An asparagine near the end of a helix stands out in this site on an HTH araC/xylS-type domain-containing protein from Paenibacillus. The starting antibody Fv meets it with an aromatic ring and with hydrogen bonds to both its side chain and its backbone. All structures and outcomes here are model predictions, untested by experiment.

Target: MTANHLSYVFKTQLGVTIHNYLKHVRIEQAKLRIFQGSQNLTEIAEDVGFSSIHLFSRTFKANVGVMPSKFAAIDSTSINK

Starting Fv: VH: EVQLQQSGAELVKPGSSVKISCKTSGDFAIFHYMNWVKQSHGKSLEWIGNIDPGKGTTRYNQKFKGKATLTVDKSSSTAYIQLNSLTSEDSAVYYCARSGSGPFSSPVAFFAYWGQGTTLTVSS VL: DIVMTQSPASLSASVGDTVTITCRASEFIRKELTWYQQKQGGSPQLLVYAARILADAVPSRFSGSGSGTQFSLKINRLQPEDFGTYYCQHEKDGITAFGGGTKLEIK

Predicted complex (target, then binder):
């Protein structure tokens, strides 16, 4: 199975491109790093694979519904298991 | 940018059915629940239910079981609500609303993106 | 079923006033409470989530507070664009409940 055929099957079966699936995974990883609290947002964006903080922020908001800085304001002690 | 575009206003007779669509622009629709909300004229919001567009599984407010059916077409990023056996009490504005994403991959309570609303009028 | 009770149901205020809207849950809730604003002719919009976190582009004159069964939304220095209807929301086990709404009108 060629790479082009695999990409086609992925899109038609899952309803999302491989590229956008990867972006979603990166944003999920970013959420975890935000709650760990040891990195700034620029470091997180780089570590999860975004080429710029600007692209990271837009992709984060599109996925999560709020900007990363608003997500980072969540008090970890108020999160229910 | 994420936008939810709903189908236009409907004027229908009692006893009929209607299907309202909600098309999502943007790349991430498959990963988030689509919610439906009823707002009767001048009244509060009522949550009807939601659908997981990836799995197709649904959850309903018990008040709307048998009244509403939620479906999704993944290839077009379009969610649907079908309302059956319409009466004048079904006259309302219907919204779709996409959930945000919470910490730790939990379903999220807040609705980050809303459609423009679809007015349904049921009259004889 | 958890019931969210908002008060007051309606409120008249002048530009520049400070107003407080309350939302009471019928059960103790640990998860955060969400507030929405709906201006006349528009859809509801996310205003506050997790009881106190302002959504994007929401002015700092808005603040949310509370825990347990009592939650409040406060608006300082009320502006003309703040008039509309406010709803609280809670979710438990995938089931969503809204408060009855508070209509904020110009005096």

Numbering is sequential along each chain, making that asparagine N63. Antibody residues are marked VH or VL, and unmarked residues belong to the target. Each trial is compared with the reference, the best design so far.

## Lysine at VH 100

What does VH G100K do in CDR-H3? It is predicted to impair binding. The glycine only grazes V64, and with lysine the antibody cannot be placed reliably. A long, charged side chain may not fit here.

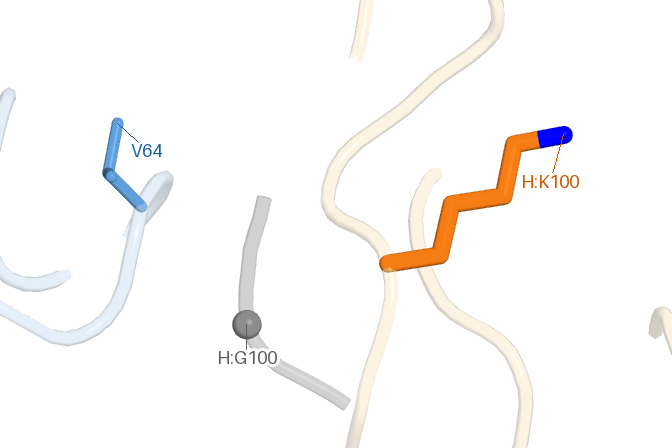
VH G100K laid onto the earlier pose near V64, with the old side chain gray, the new one orange and target residues blue. The close-ups each come from a single predicted structure, whose polar contacts are dashed; the text counts only contacts that most of the models share.

## Alanine at VH 100

And VH G100A? This ranks better and becomes the reference. Alanine also just brushes V64, but its neighbors rearrange: VH S101 releases K31 and V64, while VH F104 and VH S106 gain hydrogen bonds to H24 and E28, respectively. A methyl group may restrict the loop usefully without needing the room that lysine does.

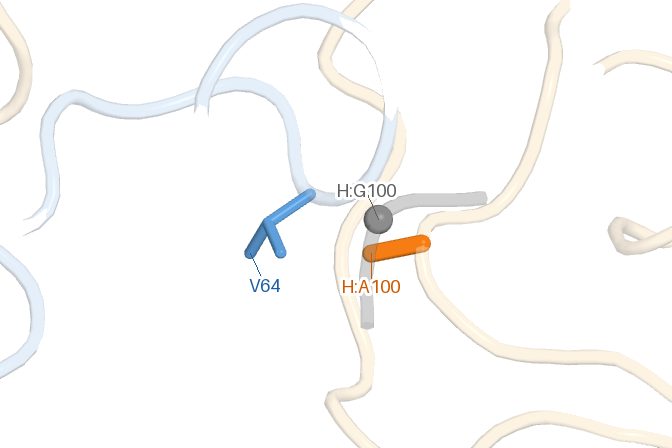
VH G100A beside V64.

## VH 30 and 98

How does VH I30K/R98Y fare? It is far inferior by the score. In the reference, VH I30 in CDR-H1 rests against V16, and VH R98 in CDR-H3 hydrogen-bonds to the backbone of A62 and N63. The variant has no dependable pose, and the two substitutions cannot be judged separately.

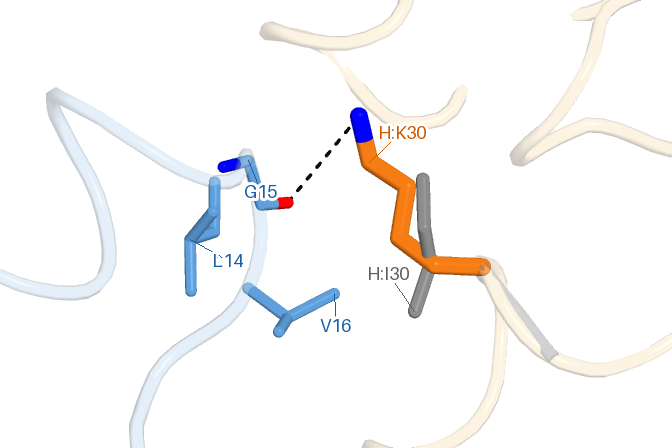
VH I30K with L14, G15 and V16.

## VH 98 and 107

What comes of VH R98W/P107I, both in CDR-H3? The pair is predicted to bind much more weakly. Tryptophan loses the arginine's hydrogen bonds and hardly reaches A62. Isoleucine finds I74 and I79, where proline had no steady contact, but the pose shifts and VH F28 leaves N20, K23 and A62.

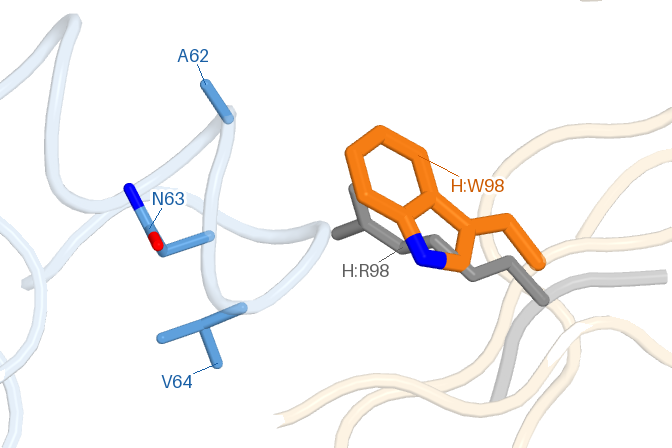
VH R98W with A62, N63 and V64.

## Histidine at VL 52

Does VL R52H in CDR-L2 matter? The ranking is essentially unchanged, so the reference stays. Arginine skims A73, I74 and S78, and histidine skims only A73. Neither appears to contribute much in this pose.

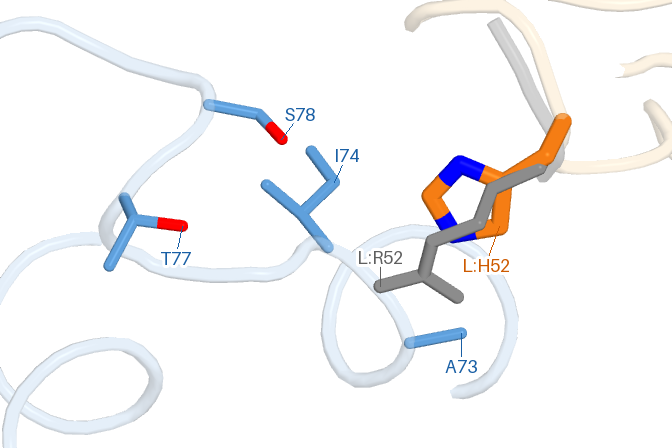
VL R52H near A73, I74, T77 and S78.

## Tryptophan at VH 98

What does VH R98W do alone? It ranks far worse. Tryptophan makes no lasting target contact, the pose shifts, and VH F28 again loses N20, K23 and A62. This substitution is therefore enough for a large loss. Arginine can donate several hydrogen bonds to the carbonyls exposed at a helix end, and it probably anchors the antibody in a way a bulky ring cannot.

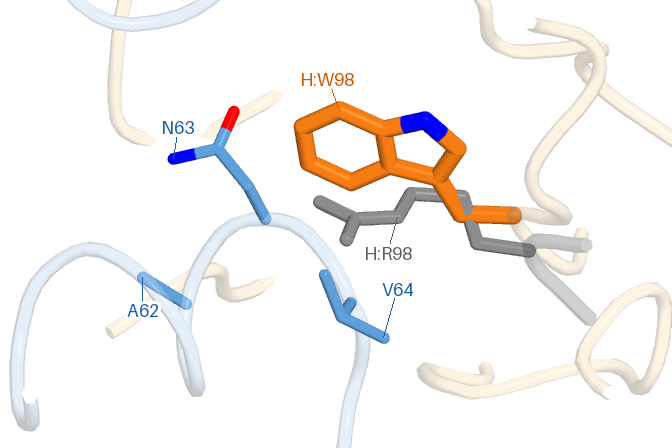
The single substitution VH R98W beside A62, N63 and V64.

## Leucine at VH 28

How does VH F28L in CDR-H1 compare? It is predicted to bind more weakly. Leucine keeps the phenylalanine's contacts with N20, K23 and N63 but gives up T59 and A62. The broader ring seems to cover this surface better, and a new salt bridge from VH D27 to K23 does not make up the difference.

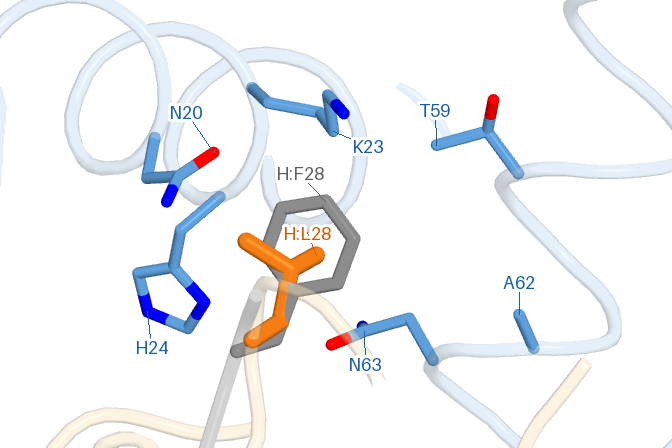
VH F28L among N20, K23, H24, T59, A62 and N63.

## Phenylalanine at VL 49

What follows from the framework substitution VL Y49F? It is predicted to improve binding and is carried forward. Removing the hydroxyl costs a hydrogen bond to the K70 backbone, but the ring stays against V66 and I74 and now also lies against K70. Nearby, VL L54 gains a backbone hydrogen bond to K70, and VL R52 bonds to the A73 backbone. The plain ring may let CDR-L2 settle more snugly on this largely nonpolar patch.

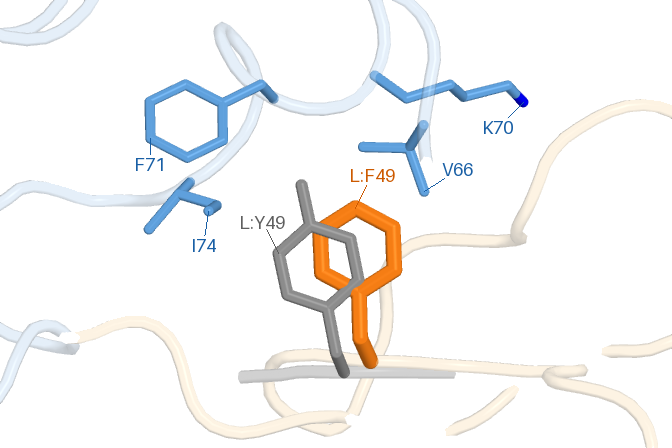
VL Y49F with V66, K70, F71 and I74.

## VH 31 and 107

What happens with VH F31N/P107I? The pair is superior by the score and becomes the reference. In CDR-H1, phenylalanine lay against V16, Y21 and H24, whereas asparagine sits against H24 and E28 and hydrogen-bonds to E28 and N63. In CDR-H3, proline only brushed I79 and N80, whereas isoleucine nestles against K31, F35 and F71.

Elsewhere, VH D27 gains a salt bridge to K11, and VH F28 leaves K23, T59 and A62. An amide among polar groups and a hydrocarbon among aromatic rings both make chemical sense, but neither substitution can be credited alone.

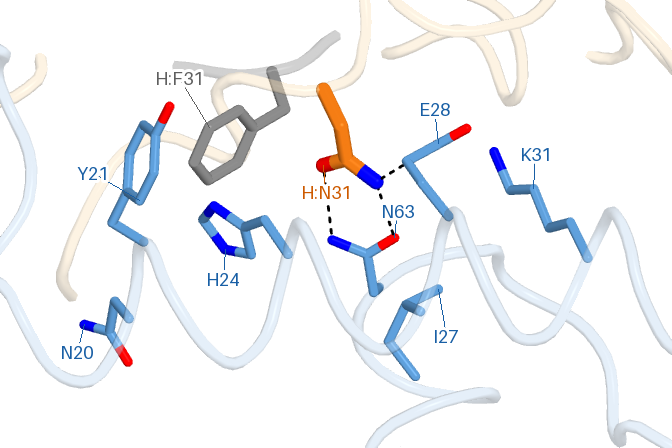
VH F31N with N20, Y21, H24, I27, E28, K31 and N63.

## VL 32 and 49

Where does VL E32S/F49Y land? It ranks worse. In CDR-L1, serine trades glutamate's packing against I79 and N80 for hydrogen bonds to N80 and the S78 backbone, while VL R30 and VL K31 lose bonds to the backbone of T77 and S78. Tyrosine regains its bond to K70. The result agrees with the earlier preference for phenylalanine, though serine may also contribute.

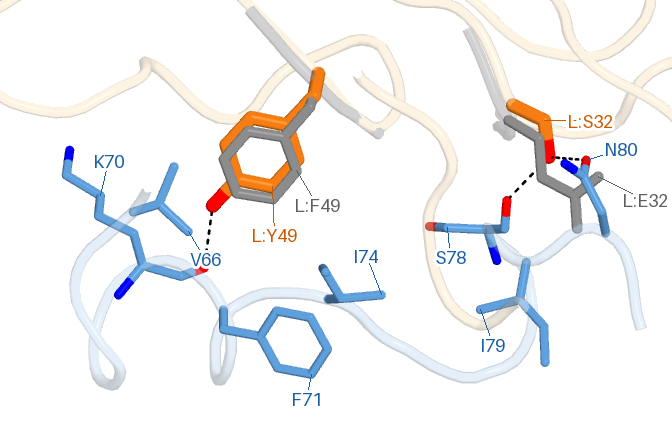
VL E32S/F49Y with V66, K70, F71, I74, S78, I79 and N80.

## Methionine at VL 32

What about VL E32M? Predicted binding stays about level, and the substitution is not kept. Methionine holds on to I79 but loses glutamate's contact and hydrogen bond with N80, and VL R30 releases the T77 backbone. Neither the charge nor those bonds appears essential.

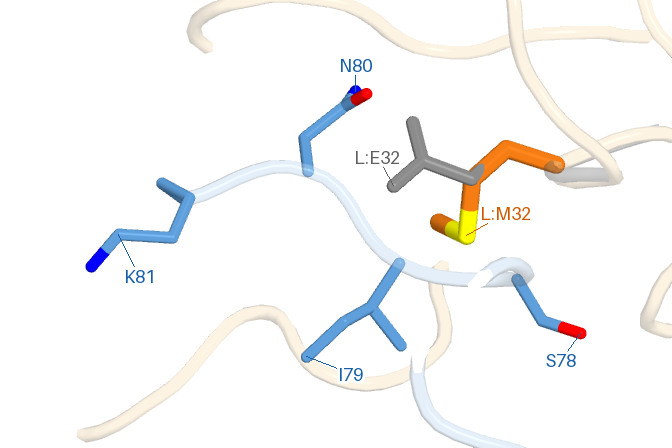
VL E32M beside S78, I79, N80 and K81.

## Valine at VL 55

What is the effect of VL A55V in CDR-L2? The design ranks about the same, leaving the reference in place. Alanine has only a glancing contact with K70. Valine reaches V66, but VL D56 loses its own contact there, so the changes may cancel.

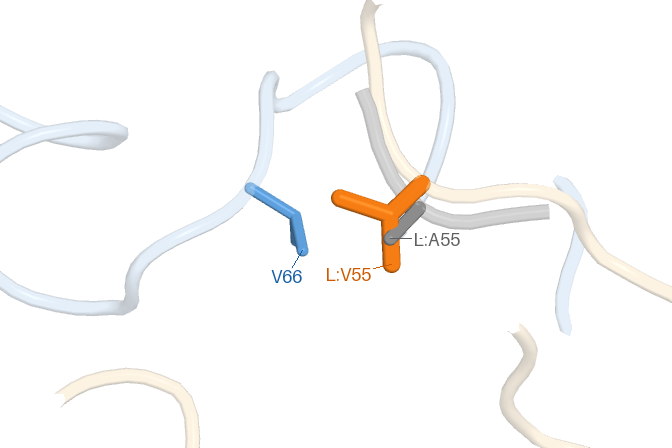
VL A55V next to V66.

## Glutamine at VH 27

How does VH D27Q in CDR-H1 perform? It is comparable by the score and is not adopted. Glutamine loses the K11 salt bridge but preserves the contacts with V16 and N20 and the hydrogen bonds to N20 and the T17 backbone. A neutral polar group seems sufficient.

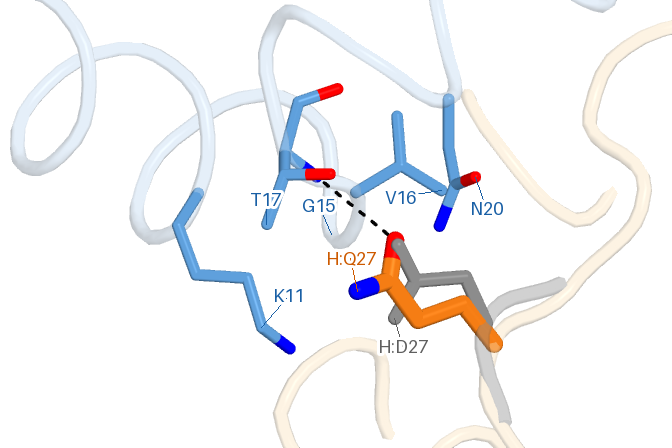
VH D27Q with K11, G15, V16, T17 and N20.

## VH 104 and VL 56

What results from VH F104K with VL D56I? Together they are predicted to impair binding. In CDR-H3, lysine lies against E28 as phenylalanine did, forming no salt bridge despite the opposite charges. In CDR-L2, isoleucine gives up aspartate's salt bridge to K61 and hydrogen bond to the M67 backbone, retaining only faint contact. VH D27 also moves from K11, V16 and T17 to H24 and N63. Losing the aspartate is a plausible cause, but this trial does not isolate it.

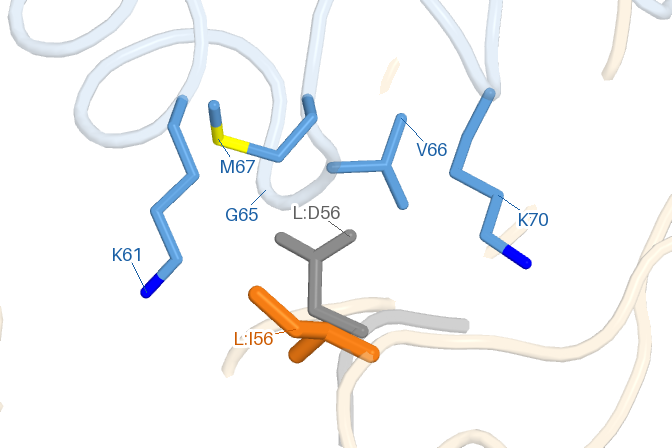
VL D56I near K61, G65, V66, M67 and K70.

## VH 29 and 112

How does VH A29S/A112H turn out? It ranks far worse. Serine in CDR-H1 makes only marginal target contact, as alanine did. At the base of CDR-H3, histidine replaces an alanine resting on G65 and adds hydrogen bonds to the V64 and G65 backbone. Meanwhile, contacts from VH V2 to A62, VH D27 to N20 and VH I30 to H24 are lost. The larger ring may wedge the surfaces apart, although serine's share is unknown.

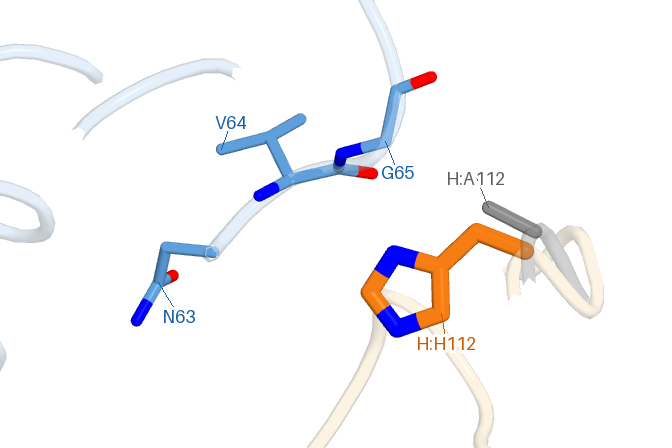
VH A112H with N63, V64 and G65.

## Aspartate at VH 29

And VH A29D? This variant is inferior by the score. Alanine lightly touches H24 and N63, while aspartate presses against H24. Neighbors gain hydrogen bonds to H24 and N63, but VH D27 and VH I30 leave V16, and VH I30 loses its backbone bond to H24. The added bulk and charge may push CDR-H1 out of its favored position.

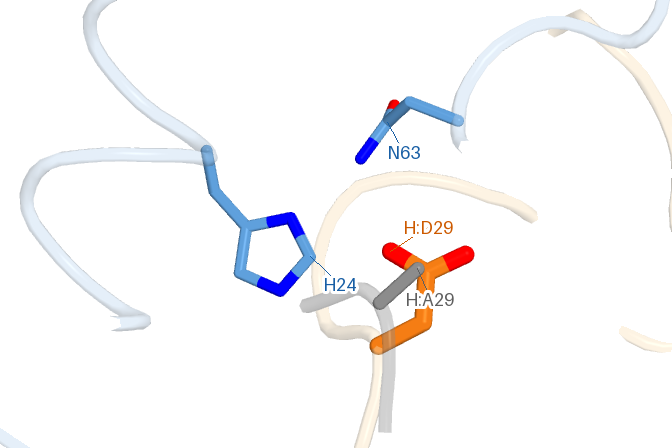
VH A29D beside H24 and N63.

## What the target wants

The best design carries VH F31N/G100A/P107I and VL Y49F. It ranks far better than the start, and its interface is predicted with confidence.

Final Fv: VH: EVQLQQSGAELVKPGSSVKISCKTSGDFAINHYMNWVKQSHGKSLEWIGNIDPGKGTTRYNQKFKGKATLTVDKSSSTAYIQLNSLTSEDSAVYYCARSASGPFSSIVAFFAYWGQGTTLTVSS VL: DIVMTQSPASLSASVGDTVTITCRASEFIRKELTWYQQKQGGSPQLLVFAARILADAVPSRFSGSGSGTQFSLKINRLQPEDFGTYYCQHEKDGITAFGGGTKLEIK

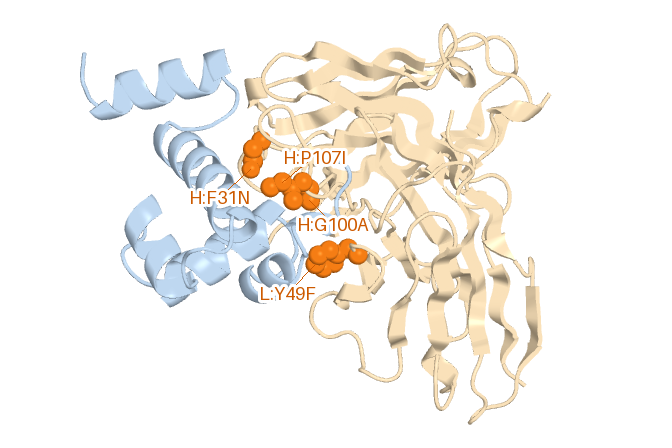
The final complex, with the target pale blue, the antibody pale orange and side chains that differ from the start as orange spheres.

The predictions most clearly favor arginine at VH 98, bonded to the backbone of A62 and N63, with VH H32 and VH Y113 holding the same helix end. They favor alanine at VH 100 and phenylalanine at VL 49, against V66, K70 and I74. As a pair, they favor asparagine at VH 31 for E28 and N63 and isoleucine at VH 107 for F35 and F71. Phenylalanine is preferred to leucine at VH 28, though that comparison precedes the loss of its contacts.

On less direct evidence, they support aspartate at VL 56 facing K61 and a small residue at VH 112 over G65. VH 27 and VL 32, 52 and 55 tolerate the single substitutions tried. The changes to avoid are aromatic replacements for VH R98, lysine at VH 100, aspartate at VH 29, and extra contacts that come at the cost of their neighbors' fit.